Student: What kind of surface does this minibinder cover?

Tutor: It covers a patch of helix, strand and loop on RsmD, the 16S rRNA (guanine(966)-N(2))-methyltransferase from Actinomycetota, where nonpolar and charged side chains mingle. All structures and outcomes here are computed, with nothing measured experimentally.

Student: The target sequence is MRIVGGELSGRRIEVPPNEDVRPTSDRAREAMFNMLFSLGFPQGCQVVDLYAGSGALGIEALSRGADAVSFVDNNPFACRTISENLDSLGVEGRVIQGDSLQQLQSLEVDLVLADPPYGFDGWDQLLKGVGEALVVAESERPLELFEGWDVVRSRKYGRAVVTILRPSEANMC

The starting binder is HSLMERIMRNPEAMRRLIIILYYRRKGLRRKRRQRGHLSPEEEALEERITAMMAMLKRRLKQQ

In silico complex, binder last:
Amino acid sequence: MRIVGGELSGRRIEVPPNEDVRPTSDRAREAMFNMLFSLGFPQGCQVVDLYAGSGALGIEALSRGADAVSFVDNNPFACRTISENLDSLGVEGRVIQGDSLQQLQSLEVDLVLADPPYGFDGWDQLLKGVGEALVVAESERPLELFEGWDVVRSRKYGRAVVTILRPSEANMC
Amino acid sequence: HSLMERIMRNPEAMRRLIIILYYRRKGLRRKRRQRGHLSPEEEALEERITAMMAMLKRRLKQQ
Repeated sequence: MRIVGGELSGRRIEVPPNEDVRPTSDRAREAMFNMLFSLGFPQGCQVVDLYAGSGALGIEALSRGADAVSFVDNNPFACRTISENLDSLGVEGRVIQGDSLQQLQSLEVDLVLADPPYGFDGWDQLLKGVGEALVVAESERPLELFEGWDVVRSRKYGRAVVTILRPSEANMC
Repeated sequence: HSLMERIMRNPEAMRRLIIILYYRRKGLRRKRRQRGHLSPEEEALEERITAMMAMLKRRLKQQ
């Protein structure tokens, strides 16, 4: 797996032993960060990578100028892989082993990156826990119609849908 | 001035600017919580951001 853009562009990272990495994930990640760039993200942002796996999303954010990234995964092998990737790349990040929805409640961030496992049905709970952050979601189906949230962009890349969500304009004070 | 006029005529540009400003202000508010205060320059910036966001939101409602 390879970092696509930013200061770590072209660097390789390891994948956790039990994770299935598909070639289209690199294209979805590239598309995700291209959309974020038009909104001024992730430069200077506090970021959380939920269901972090190899840490590819959060490391991409660091590469593209995020101030700090917290990586959350409940799998100890994933957390070890993320730590080893950060060490290998010479960058700092906070790795948290725990339930992503539970850990989110204790974090104050500007950007949430979420690529949960197939069949995940906790989007309502996730969005209630996010506060005022911008959310980038990867899912197998389009995400729509969450009270208090607006879809900024939604695009299909292969079998993945990448959606950017923000708090509704009425709630952005 | 011509850049601002172009933004004001483009709803998508206005929405993007609101998002950018919102998160810049969120960063200032976080800094205040961590340090207990903002500098006078940072206070003025937060006020200008708040005013700009309000103006942009009003203009979008006219559409």

What does mutating binder methionine 53 to tryptophan do?

Tutor: Met53, in helix 3, has no steady target contact. Predicted binding stays about level, so the starting design remains the current lead. Trp53 only grazes target Met172, which probably adds little.

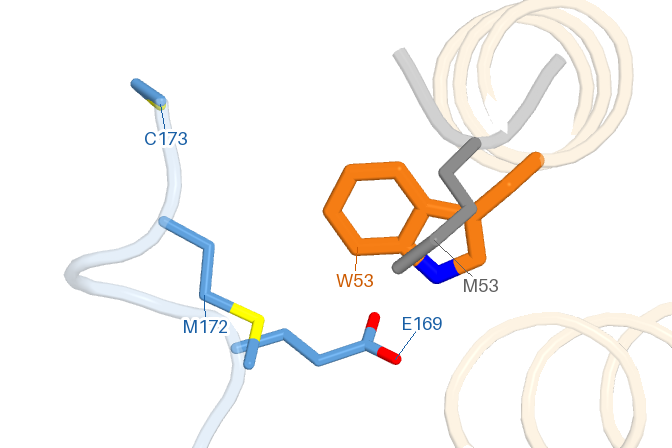
Methionine 53 to tryptophan near target Glu169, Met172 and Cys173, with the old side chain gray, the new one orange and target residues blue. Only one of the repeated predictions is pictured each time, with dashes for its possible hydrogen bonds; the discussion ignores those that don't recur across predictions.

Student: And arginine 16 to aspartate?

Tutor: Arg16, in binder helix 2, rests against target Leu39. The mutant is predicted to bind far more tightly and becomes the current lead. Asp16 keeps that contact and adds a salt bridge to target Arg153, plausibly replacing repulsion with attraction.

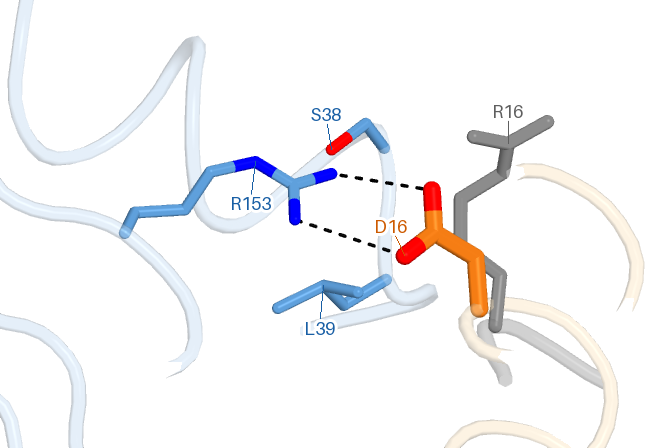
Arginine 16 to aspartate, with target Ser38, Leu39 and Arg153.

Student: What about tyrosine 22 to asparagine with tyrosine 23 to tryptophan?

Tutor: Both sit in helix 2. Tyr22 hydrogen-bonds to target Glu132 and touches Met172. Tyr23 nestles among target Phe41, Glu132, Ala133 and Leu134, hydrogen-bonding to the Glu132 and Leu134 backbones. This pair comes out far behind in the prediction. No reliable binding arrangement emerges; losing one ring or enlarging the other could be responsible.

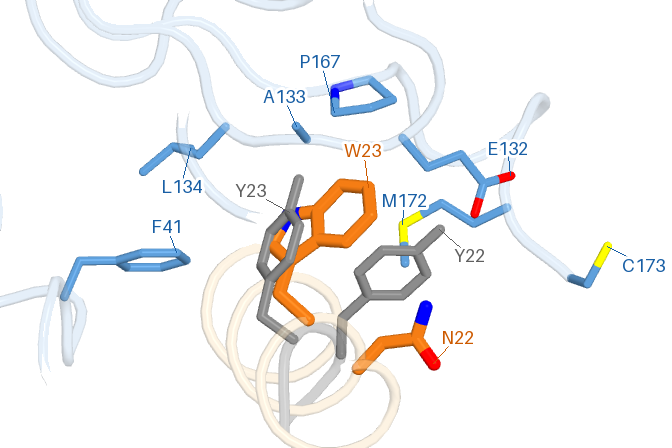
Tyrosine 22 to asparagine and tyrosine 23 to tryptophan, with target Phe41, Glu132, Leu134 and Met172.

Student: Aspartate 16 to tyrosine with tyrosine 22 to methionine?

Tutor: Asp16 meets target Leu39 and Arg153, while Tyr22 meets target Glu132 and Met172. By the model, binding is much less likely. The mutant's placement is uncertain, and the missing charge, the missing ring at 22, or both may matter.

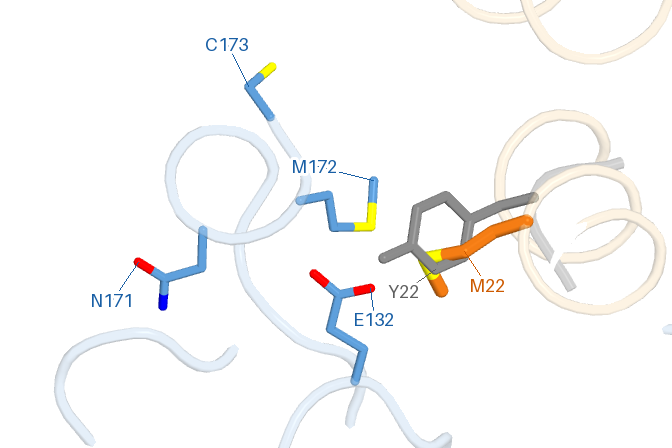
Tyrosine 22 to methionine, with target Glu132 and Met172.

Student: How does isoleucine 19 to lysine fare?

Tutor: Ile19, in helix 2, lies against target Val152 and Arg166. Predicted binding is far weaker. The model cannot settle on an interface, perhaps because lysine brings positive charge to a nonpolar contact beside an arginine.

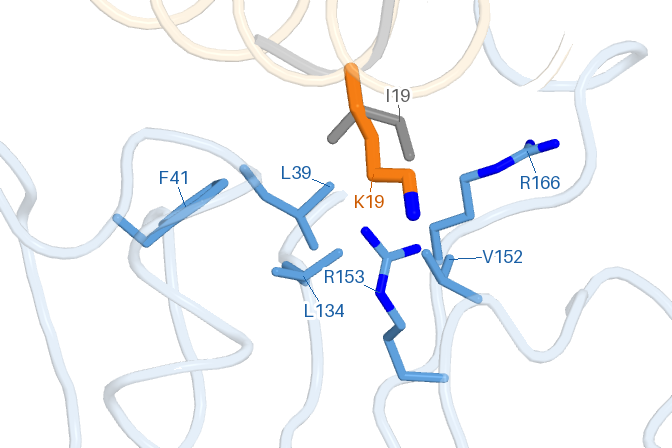
Isoleucine 19 to lysine, overlaid on the earlier pose, with target Val152 and Arg166.

Student: Arginine 30 to alanine?

Tutor: Further along helix 2, Arg30 leans on target Gln46 and forms a salt bridge with Asp110. The mutant falls far behind in the prediction. Ala30 holds no steady contact, presumably lacking both reach and charge.

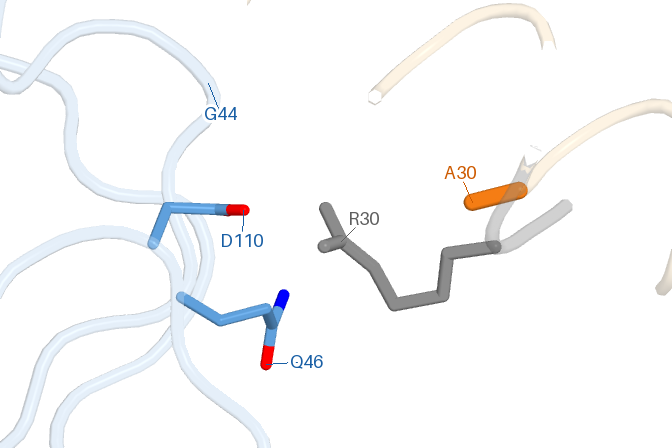
Arginine 30 to alanine, with target Gln46 and Asp110.

Student: Isoleucine 20 to aspartate with tyrosine 23 to arginine?

Tutor: Ile20, also in helix 2, touches target Leu39, and Tyr23 occupies the target's Phe41 and Leu134 patch. The model makes this mutant much less likely to bind. It has no dependable placement, and either new charge could be costly against these nonpolar groups.

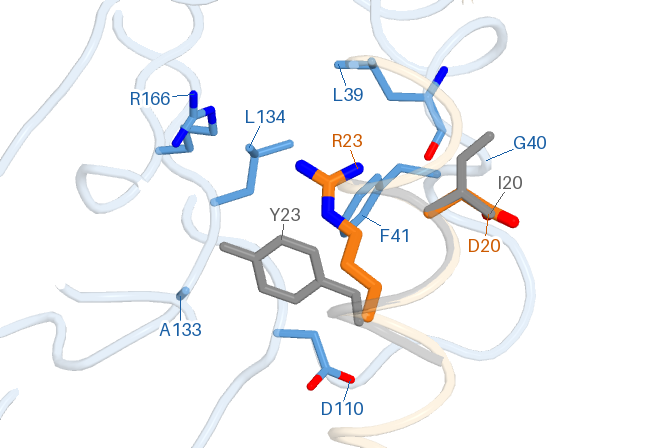
Isoleucine 20 to aspartate and tyrosine 23 to arginine, overlaid on the earlier pose, with target Leu39, Phe41 and Leu134.

Student: And isoleucine 20 to glutamate alone?

Tutor: That replaces the same partner of target Leu39. The mutant is predicted to bind far more weakly. Its contacts are unresolved, but a single mutation having this effect suggests that the position tolerates an acid poorly.

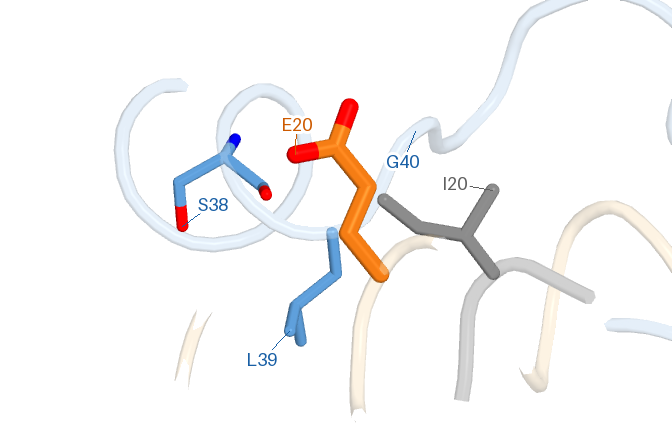
Isoleucine 20 to glutamate, with target Ser38, Leu39 and Gly40.

Student: What about leucine 3 to glutamate with tyrosine 22 to phenylalanine?

Tutor: Leu3, in helix 1, has no lasting target contact; Tyr22 hydrogen-bonds to target Glu132 and touches Met172. The pair comes out ahead in the prediction, and both mutations join the current lead. Glu3 stays off the interface, while Phe22 lies against target Glu132 and Met172. The hydroxyl seems dispensable, though the gain cannot be assigned to either mutation.

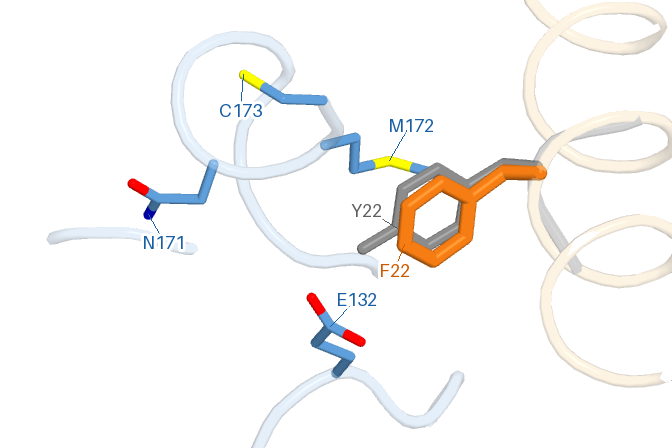
Tyrosine 22 to phenylalanine, with target Glu132 and Met172.

Student: Isoleucine 19 to glutamate with tyrosine 23 to methionine?

Tutor: Ile19 contacts target Val152 and Arg166, and Tyr23 contacts target Phe41 and Glu132 through Leu134. Binding becomes far less likely, by the model. No convincing complex forms, possibly through burying a charge, removing a ring, or both.

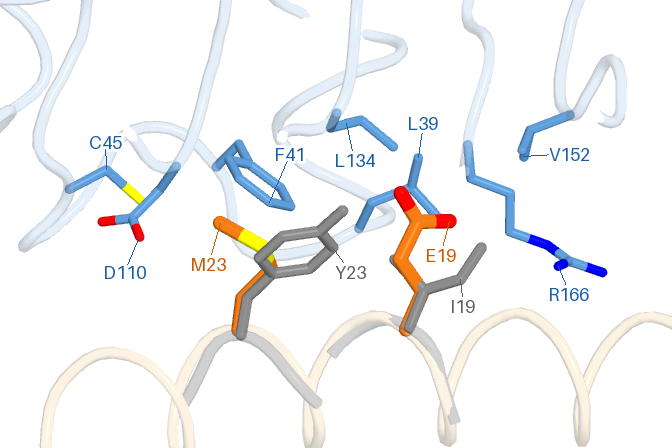
Isoleucine 19 to glutamate and tyrosine 23 to methionine, overlaid on the earlier pose, with target Phe41, Val152 and Arg166.

Student: Tyrosine 23 to phenylalanine?

Tutor: Tyr23 has its ring in that patch and hydrogen bonds to the target backbone. The mutant is predicted to bind more tightly and becomes the current lead. Phe23 loses those bonds, keeps the packing and also touches target Asp110, while binder Lys26 gains a hydrogen bond to the target Glu132 backbone. Perhaps the hydroxyl's bonds do not repay the cost of removing it from water.

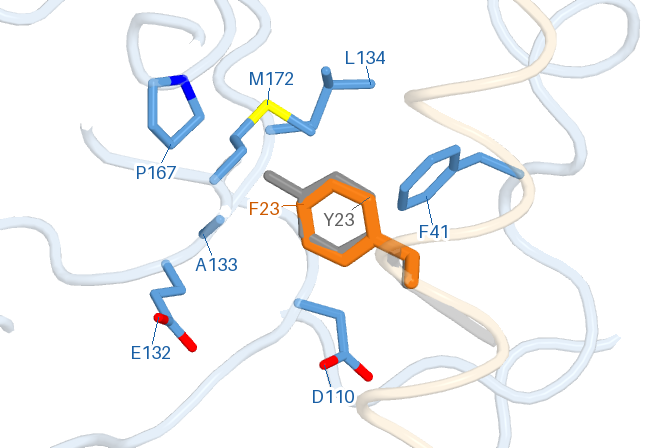
Tyrosine 23 to phenylalanine, with target Phe41, Asp110, Glu132 and Leu134.

Student: What happens with lysine 26 to arginine?

Tutor: Lys26, in helix 2, pairs with target Asp110 and hydrogen-bonds to the Val109 and Glu132 backbones. Predicted binding is weaker. Arg26 keeps all of these and adds packing and a salt bridge with target Glu132, so the contacts do not explain the loss.

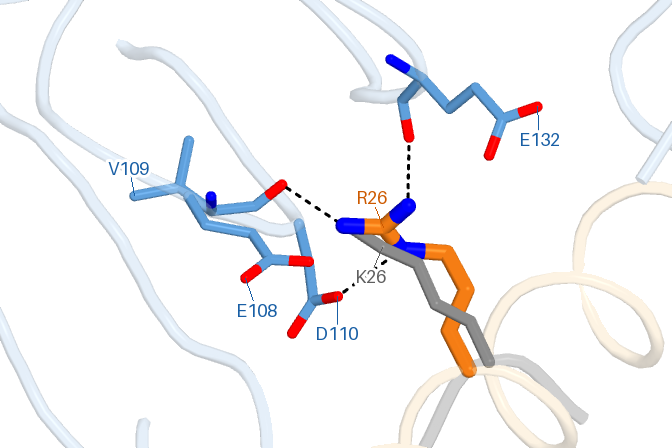
Lysine 26 to arginine, with target Val109, Asp110 and Glu132.

Student: Glutamate 12 to glutamine with arginine 30 to lysine?

Tutor: In the current lead, Glu12 of helix 2 forms a salt bridge with target Arg153, and Arg30 engages target Gln46 and Asp110. The prediction puts this mutant behind. Both bridges vanish: Gln12 merely brushes target Arg153, as Lys30 does target Gln46. Binder Lys26 gains packing against target Glu132, while binder Phe23 loses target Asp110. Either lost bridge could contribute.

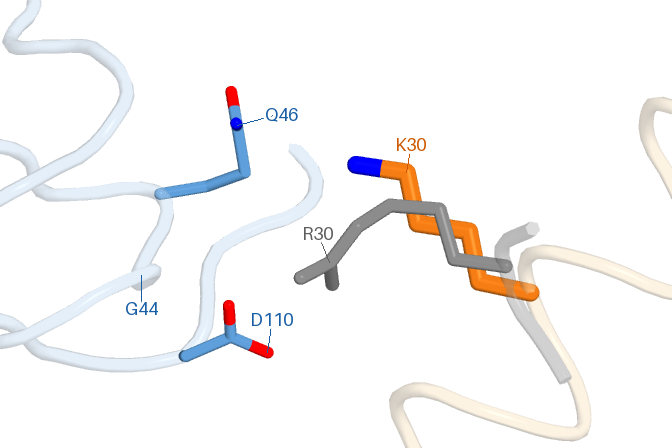
Arginine 30 to lysine, with target Gln46 and Asp110.

Student: Lysine 57 to arginine?

Tutor: Lys57, in helix 3, touches target Glu169 and hydrogen-bonds to the Met172 backbone. The prediction is essentially unchanged, so the current lead keeps lysine. Arg57 retains the hydrogen bond and forms a salt bridge with target Glu169, but binder Phe23 loses target Leu134. These effects may cancel.

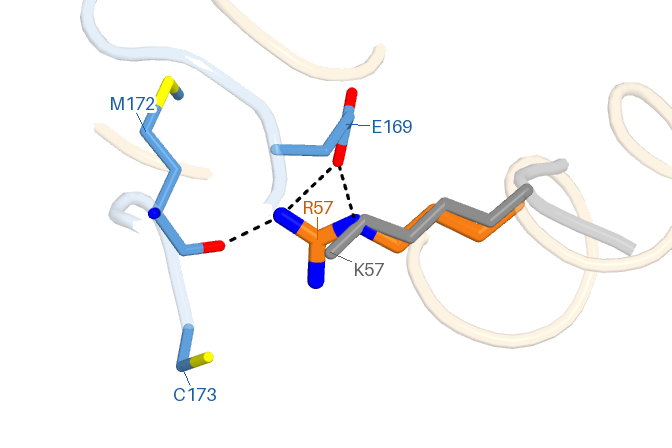
Lysine 57 to arginine, with target Glu169 and Met172.

Student: Aspartate 16 to tyrosine with isoleucine 19 to glycine?

Tutor: Asp16 engages target Leu39 and Arg153, and Ile19 covers target Val152 and Arg166. Much weaker binding is predicted. The interface is undefined; lost charge, lost packing or glycine's tendency to loosen helices could each contribute.

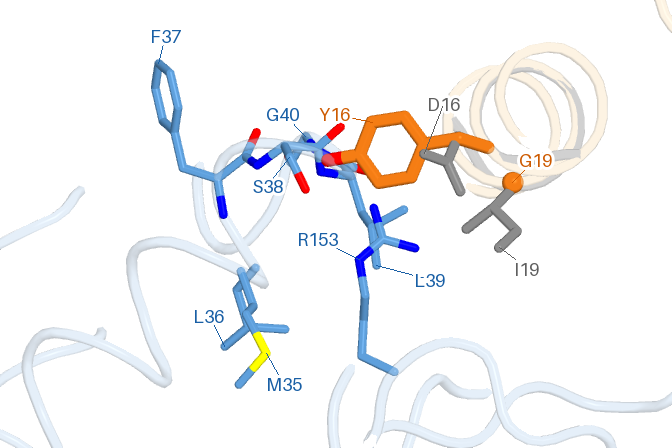
Aspartate 16 to tyrosine and isoleucine 19 to glycine, overlaid on the earlier pose, with target Leu39 and Arg153.

Student: Phenylalanine 22 to aspartate?

Tutor: Phe22 rests on target Glu132 and Met172. This mutant is far less likely to bind, by the model. It cannot be placed reliably, perhaps because aspartate gives up the ring's packing and repels target Glu132.

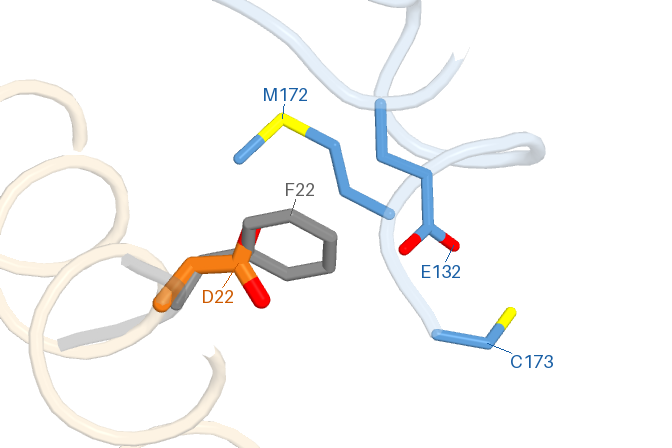
Phenylalanine 22 to aspartate, overlaid on the earlier pose, with target Glu132 and Met172.

Student: Which design ranks highest overall?

Tutor: The one carrying leucine 3 to glutamate, arginine 16 to aspartate, tyrosine 22 to phenylalanine and tyrosine 23 to phenylalanine. It comes out far ahead of the start in the prediction, with a confidently modelled interface.

Its sequence is HSEMERIMRNPEAMRDLIIILFFRRKGLRRKRRQRGHLSPEEEALEERITAMMAMLKRRLKQQ

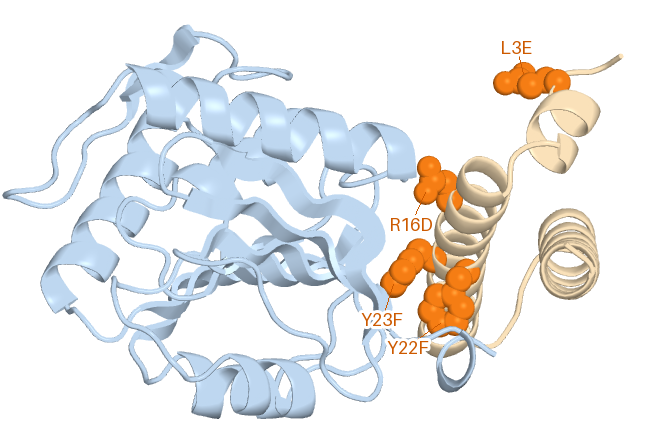
The whole final complex, with the target pale blue, the binder pale orange and side chains that differ from the start as orange spheres.

Student: What does this target want from a binder?

Tutor: The predictions favor an interface carried by helix 2, with a nonpolar center. Binder Ile19 meets target Val152 and Arg166, and binder Ile20 meets target Leu39. Phenylalanine suits position 22, against target Glu132 and Met172, and position 23, against target Phe41 and Leu134.

On either side, they favor complementary charges: acids at binder positions 12 and 16 facing target Arg153, and lysine at 26 and arginine at 30 facing target Asp110. Position 57 accepts either lysine or arginine. Binder Arg25 and Arg33 contact target Cys173 and Glu108 respectively, but no mutant tests them.

The predictions argue against charges in the nonpolar center, arginine at 16 or 26, and trimming binder Arg30 to alanine.